User: The target is a bacterial BrnT family toxin: MEFEWDLSREVVNVRRHRVTFSEAVESFLDPHGFQLVDAKHSREEQRFYWVGKSEAERILTTRFTRRGKKIRIIGSAEWRKFKRLYHETTKPE

The starting minibinder is: QKEITKEEAFDEIDSLKEFNDAVDRIPDDDDDESDEEYEISKKAYDEVDAIFANHFDRKGIKVLVNQ

In silico complex, binder last:
Amino acid sequence: MEFEWDLSREVVNVRRHRVTFSEAVESFLDPHGFQLVDAKHSREEQRFYWVGKSEAERILTTRFTRRGKKIRIIGSAEWRKFKRLYHETTKPE
Amino acid sequence: QKEITKEEAFDEIDSLKEFNDAVDRIPDDDDDESDEEYEISKKAYDEVDAIFANHFDRKGIKVLVNQ
Repeated sequence: MEFEWDLSREVVNVRRHRVTFSEAVESFLDPHGFQLVDAKHSREEQRFYWVGKSEAERILTTRFTRRGKKIRIIGSAEWRKFKRLYHETTKPE
Repeated sequence: QKEITKEEAFDEIDSLKEFNDAVDRIPDDDDDESDEEYEISKKAYDEVDAIFANHFDRKGIKVLVNQ
């Protein structure tokens, strides 16, 4: 799995959300993570969300697109709605 | 050429007024960003990218891009 992003997007993301895209990459390795389709924003290029836990134990929602075999990261943050969804779908039995 | 990490570069740029002013011009990227908002923001991000690059280029500093 190969990732790419613009530094300008990452620096703003760190300023606004305190999340590097390097940490967002960690969340893609979460075996309990899941992908959602952003149907609203998928007209010319499909946009997705990945919800997953980083090594720092933060539950991140990462906006991304796919370009060939690469995942292009657009943004990542701790959003309450998706953090709640993560816990609901991964509760111990 | 002096080299610094991404994290060190972000800490340094954090104190620059020009950079902060440019970031403040970018529309908020809440969880309901539209395609229109995304496209409008691309031009604003180009400005931020130029400020970031020029700052370190003028100092002869290479920012290491890891991971």

Advisor: All structures and binding changes here come from a model's predictions for each variant, not from measurement.

User: Does editing the binder's Asp31 to Val and Glu33 to Leu leave binding unchanged?

Advisor: Yes, predicted binding is about the same, so the starting design remains the reference, the best design so far. In the binder's loop, Val31 keeps the contact with target Trp79 and adds target Tyr49, but Leu33 gives up a salt bridge to target Arg63. Gain and loss may cancel.

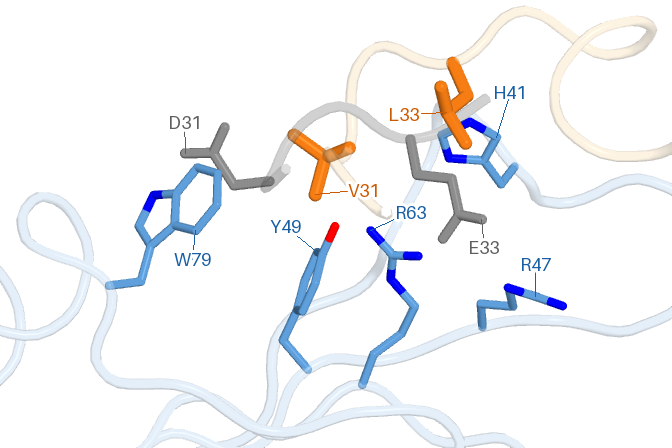
Asp31 to Val and Glu33 to Leu, old side chains gray and new ones orange, with target Tyr49, Arg63 and Trp79 in blue. Only one of the repeated predictions is pictured each time, with dashes for its possible hydrogen bonds; the discussion ignores those that don't recur across predictions.

User: With Ser41 to Glu and Phe52 to Gln, is binding stronger or weaker?

Advisor: Weaker, the model predicts. In helix 3, Ser41 has no steady partner, while Phe52 rests on target Leu7. The variant cannot be placed reliably, so blaming the loss of that hydrophobic ring is only an inference.

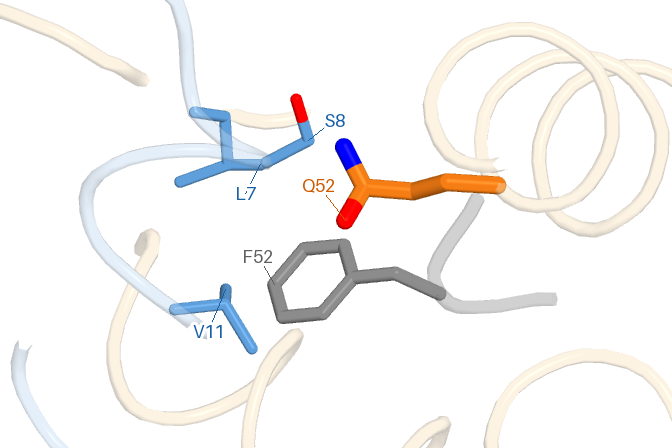
Phe52 to Gln, with target Leu7, Ser8 and Val11.

User: How do Phe10 to Tyr, Asp32 to Gly and Phe52 to Val alter the interaction?

Advisor: They are predicted to diminish it. Tyr10 in helix 1 keeps the old packing and adds a hydrogen bond to target Glu10, while loop residue 32 has little contact to lose. Val52 only grazes target Leu7, suggesting that it is too small, though no edit is isolated.

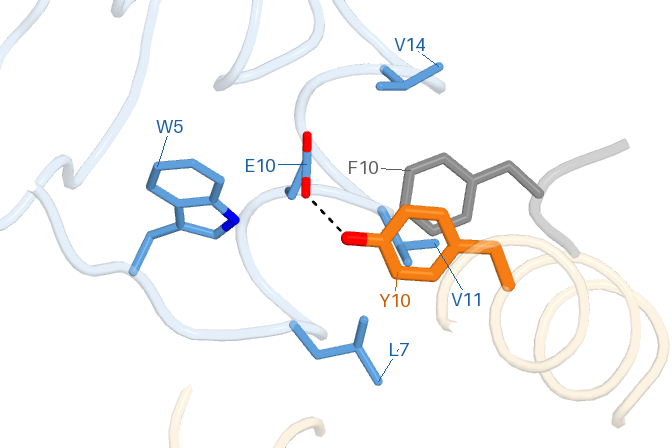
Phe10 to Tyr, with target Leu7, Glu10 and Val11.

User: Describe how the variant with Asp28 to Tyr and Asp30 to Trp binds compared with the reference.

Advisor: It is expected to bind much as the reference does. Tyr28 settles against target Arg16 and Trp30 against target Arg63 and Gly75, but binder Asp29 loses its hydrogen bond to target His17. The extra loop packing brings no net gain.

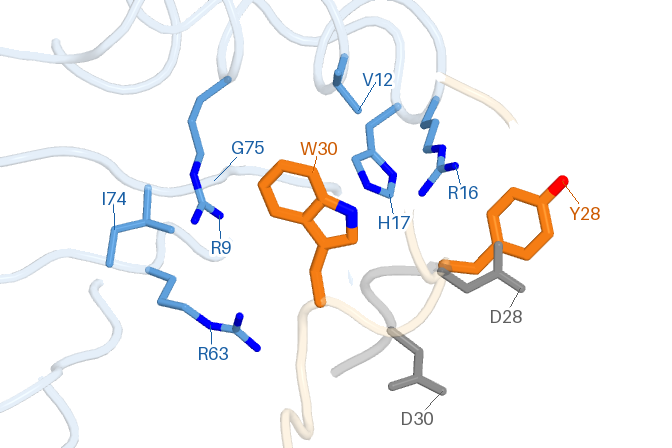
Asp28 to Tyr and Asp30 to Trp, with target Arg16, His17, Arg63 and Gly75.

User: Do Asn20 to Glu and Pro27 to Glu leave binding unchanged?

Advisor: No, predicted binding falls sharply. In the reference, Asn20 in helix 2 hydrogen-bonds to target Arg15, and Pro27's backbone to target Arg16. The variant's placement is uncertain, but removing proline may loosen the loop, and nearby arginines evidently do not guarantee that acids help.

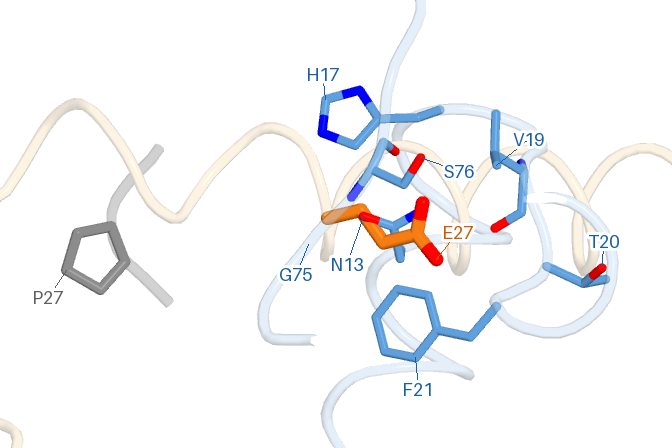
Pro27 to Glu, laid onto the reference pose, with target Asn13, His17 and Phe21.

User: Stronger or weaker with Phe10 to His, Phe19 to Leu and Gln67 to Ser?

Advisor: Weaker in the prediction, with no dependable bound arrangement. Both original phenylalanines cover target Val11, whereas terminal Gln67 only brushes target Trp5. More polar or smaller side chains may cover that valine less well.

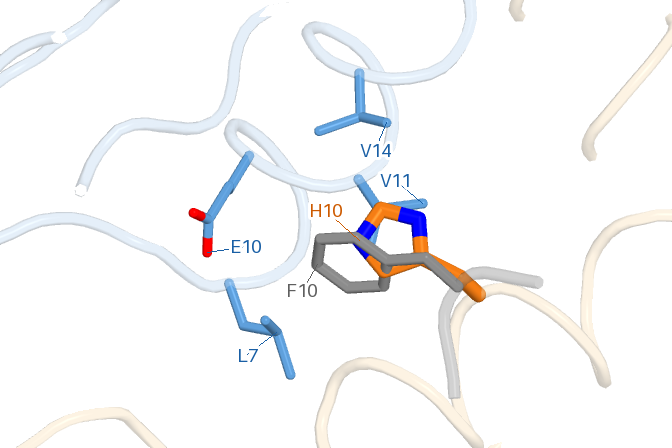
Phe10 to His, with target Leu7, Glu10 and Val11.

User: State how Asp30 to Tyr and Ser41 to Glu alter the interaction.

Advisor: They leave the modelled interaction essentially unaltered. Position 30 loses its backbone hydrogen bond to target Arg63, and both new residues only skim the target. Tolerance of Glu41 here points to Phe52 to Gln as the likelier cause of that earlier variant's decline.

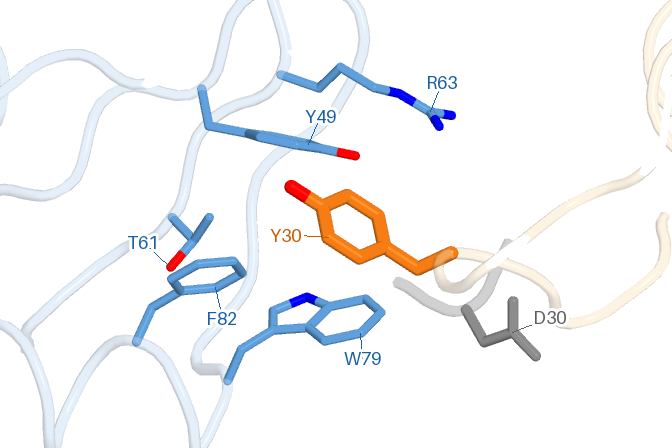
Asp30 to Tyr, with target Arg63 and Trp79.

User: How does the variant with Ile26 to Asp, Asp29 to Gln and Ser34 to His compare with the reference?

Advisor: It is predicted to bind far more weakly, and its position is unresolved. In the reference loop, Ile26 lies against target Val12 and Arg16, Asp29 hydrogen-bonds to target His17, and Ser34 makes little contact. Putting a charge in place of hydrophobic Ile26 is one plausible cost.

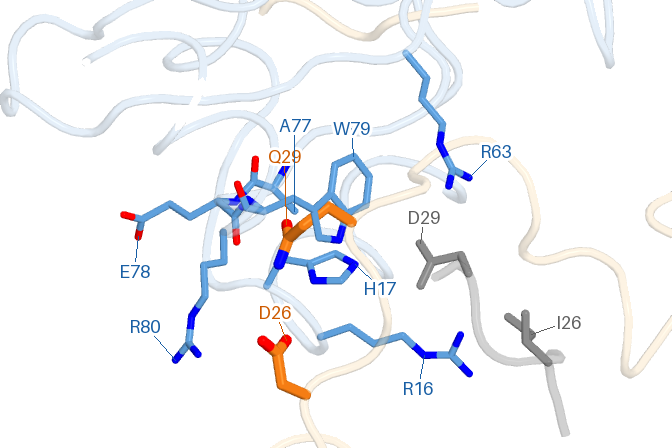
Ile26 to Asp and Asp29 to Gln, laid onto the reference pose, with target Arg16 and His17.

User: Is binding unchanged by Phe10 to Val and Asp14 to Ala?

Advisor: Yes, computed binding is roughly unchanged. Val10 still reaches target Leu7 and Val11, so a smaller hydrophobic residue may suffice there. Ala14 drops the salt bridge to target Arg15, which appears dispensable in this combination.

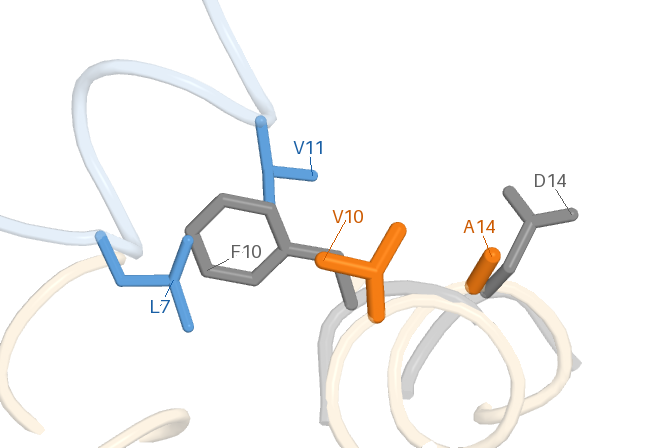
Phe10 to Val and Asp14 to Ala, the old binder laid onto the new pose, with target Leu7 and Val11.

User: Pick the word for Lys6 to Val, Asp14 to Glu and Phe19 to Glu: stronger or weaker?

Advisor: Weaker, by a large predicted margin, and without a trustworthy pose. Valine cannot reproduce Lys6's salt bridge to target Glu10 or its hydrogen bond to target Ser22. Glu19 also puts a charge where a ring covers target Val11. Either could hurt.

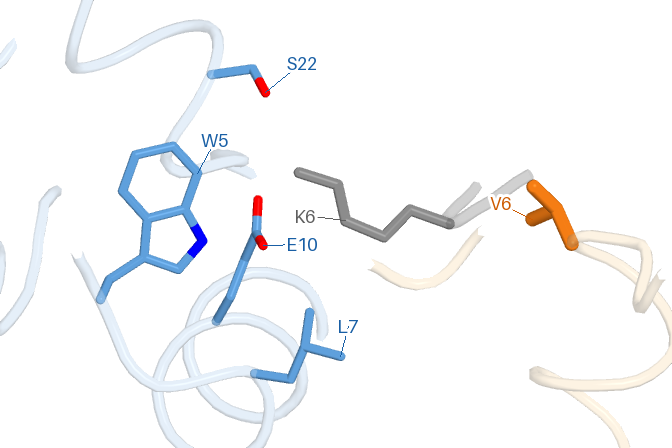
Lys6 to Val, laid onto the reference pose, with target Leu7, Glu10 and Ser22.

User: What do Phe10 to Gly and Tyr45 to Val do to the interaction?

Advisor: It is greatly diminished in the model, which finds no convincing placement. Glycine removes the side chain over target Leu7, Glu10 and Val11 and may destabilize helix 1. Valine probably cannot match Tyr45's reach from helix 3 to target Arg9 and Val12.

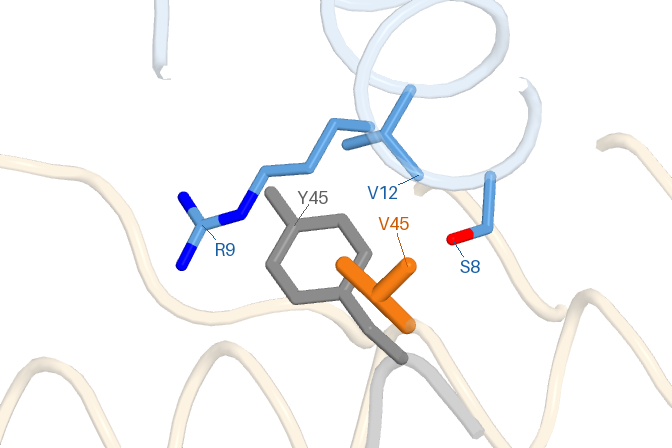
Tyr45 to Val, laid onto the reference pose, with target Arg9 and Val12.

User: Describe binding with Asp30 to Glu and Phe52 to Trp, relative to the reference.

Advisor: This variant is predicted to bind more tightly and becomes the reference. Where Phe52 meets target Leu7, Trp52 spans target Leu7, Ser8 and Val11. Glu30 makes little contact and several polar links disappear, so the larger ring is the likelier contributor.

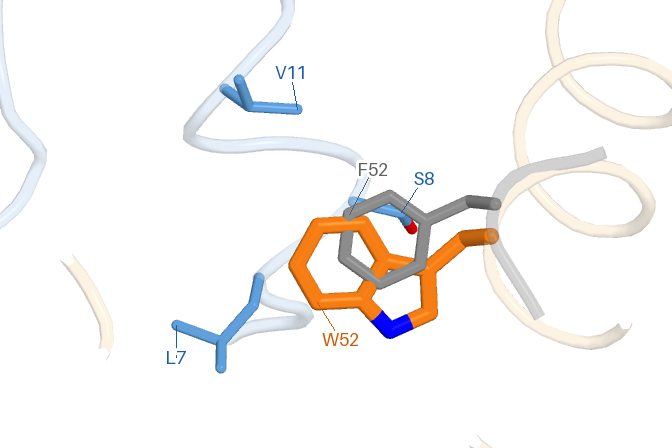
Phe52 to Trp, the old binder laid onto the new pose, with target Leu7, Ser8 and Val11.

User: Do Asp14 to Phe, Asp31 to Val and Lys42 to Glu leave binding unchanged?

Advisor: No, predicted binding goes up, and all three edits enter the reference. Phe14 turns a glancing contact into packing against target Val11, Val14 and Arg15. In helix 3, Glu42 forms a salt bridge with target Arg9, which lysine would tend to repel. Val31 has no steady partner here, so either of the others may explain the gain.

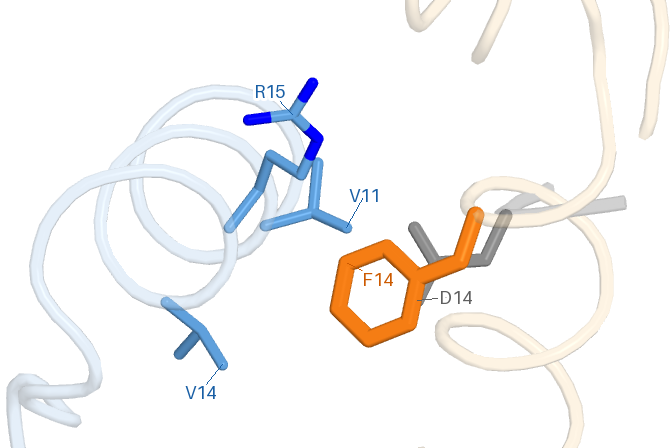
Asp14 to Phe, with target Val11, Val14 and Arg15.

User: Is binding stronger or weaker with Asn20 to Ser and Tyr45 to Phe?

Advisor: Much weaker, as modelled. Ser20 still hydrogen-bonds to target Arg15, and Phe45 still meets target Arg9 and Val12, so these contacts do not explain the drop. Binder Phe14 and Phe19 lose some packing, perhaps reflecting a shifted fit.

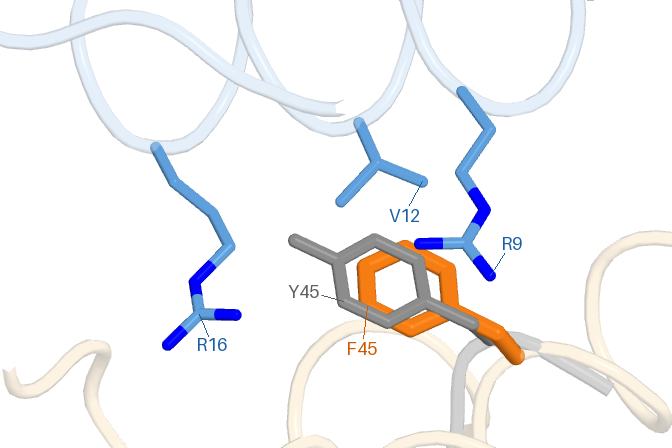
Tyr45 to Phe, with target Arg9, Val12 and Arg16.

User: State how Phe10 to Met, Asn20 to Tyr and Glu30 to Tyr affect the interaction.

Advisor: The predicted interaction is greatly diminished. Met10 keeps target Val11 but loses target Glu10 and Val14, and Tyr20 forfeits the hydrogen bond to target Arg15. Tyr30 retains packing with target Trp79, so the helix edits look more suspect.

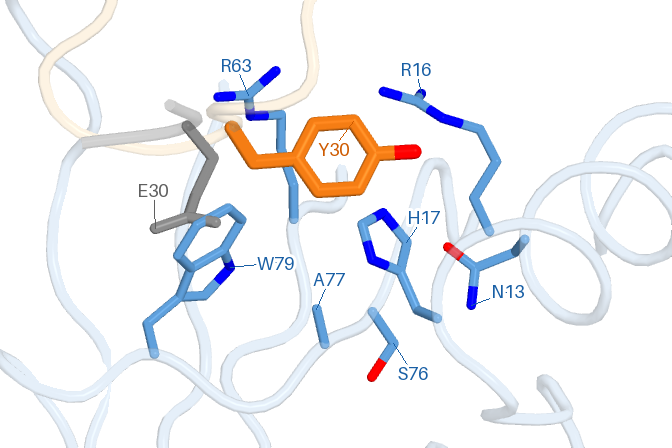
Glu30 to Tyr, with target Arg16, Arg63 and Trp79.

User: How does the variant with Tyr38 to His and Glu42 to Gln bind compared with the reference?

Advisor: It is expected to bind more weakly. In helix 3, position 38 trades its hydrogen bond and packing with target Arg47 for contact with target His41. Neutral Gln42 loses the salt bridge to target Arg9. Both losses may matter.

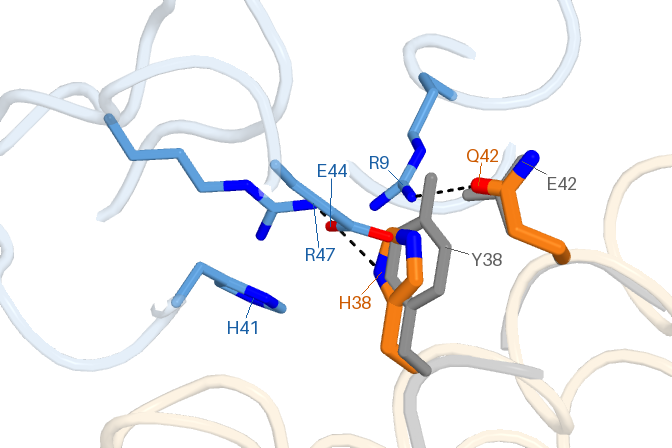
Tyr38 to His and Glu42 to Gln, the old binder laid onto the new pose, with target Arg9, His41 and Arg47.

User: Does binding stay the same with Asp29 to Asn and Asp49 to Ala?

Advisor: No, computed binding rises, making this the reference. Position 29 has no steady contact before or after, and Ala49 in helix 3 loses a hydrogen bond to target Ser8. The benefit may be indirect, since new salt bridges join binder Glu30 to target Arg16 and binder Asp32 to target Lys81.

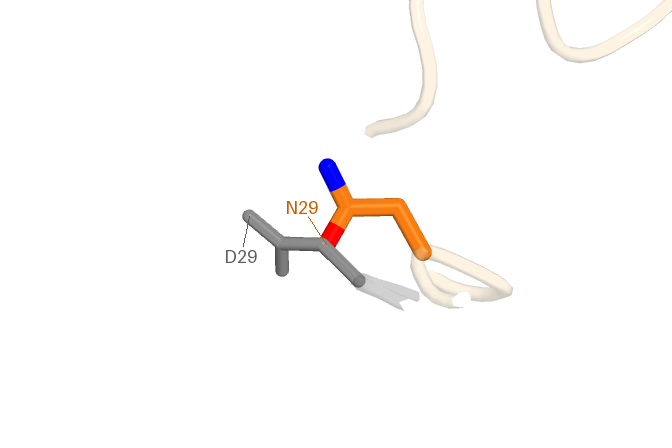
Asp29 to Asn, with no target residue near enough to draw.

User: Stronger or weaker with Glu42 to Gln and Val63 to Ile?

Advisor: Far weaker, according to the prediction. Gln42 again gives up the salt bridge to target Arg9, and strand residue 63 loses its contact with target Leu7 despite being larger. Their shares of the decline cannot be separated.

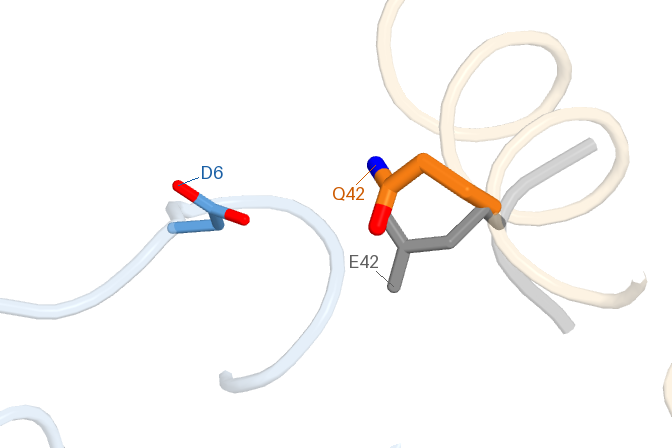
Glu42 to Gln, the old binder laid onto the new pose, with target Asp6.

User: Which design is best overall, and what does this target want from a binder?

Advisor: The best carries Asp14 to Phe, Asp29 to Asn, Asp30 to Glu, Asp31 to Val, Lys42 to Glu, Asp49 to Ala and Phe52 to Trp. It has a confidently modelled interface and far better predicted binding than the start: QKEITKEEAFDEIFSLKEFNDAVDRIPDNEVDESDEEYEISEKAYDEVAAIWANHFDRKGIKVLVNQ

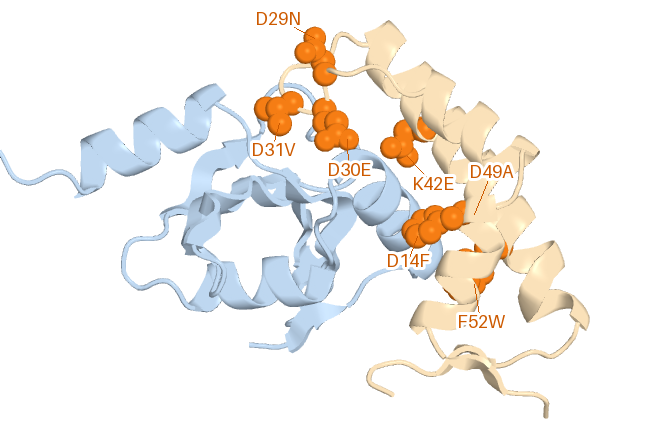
The final complex, target pale blue and binder pale orange, with changed side chains as orange spheres.

The predictions favor broad hydrophobic cover of the target helix bearing Leu7, Val11, Val12 and Val14. The binder supplies it with aromatics at 14, 19 and 45, tryptophan at 52 and a hydrophobic residue at 10. Around that patch, they favor binder Lys6 facing target Glu10, binder Asn20 facing target Arg15, binder Tyr38 against target Arg47, and an acid at 42 for target Arg9. Binder loop positions 28, 30 and 31 appear more forgiving.

They disfavor shrinking binder residue 52, replacing Asn20 or Tyr45, neutralizing Glu42, and placing acids at 19, 26 or 27. Every variant combines edits, so these individual preferences remain inferences.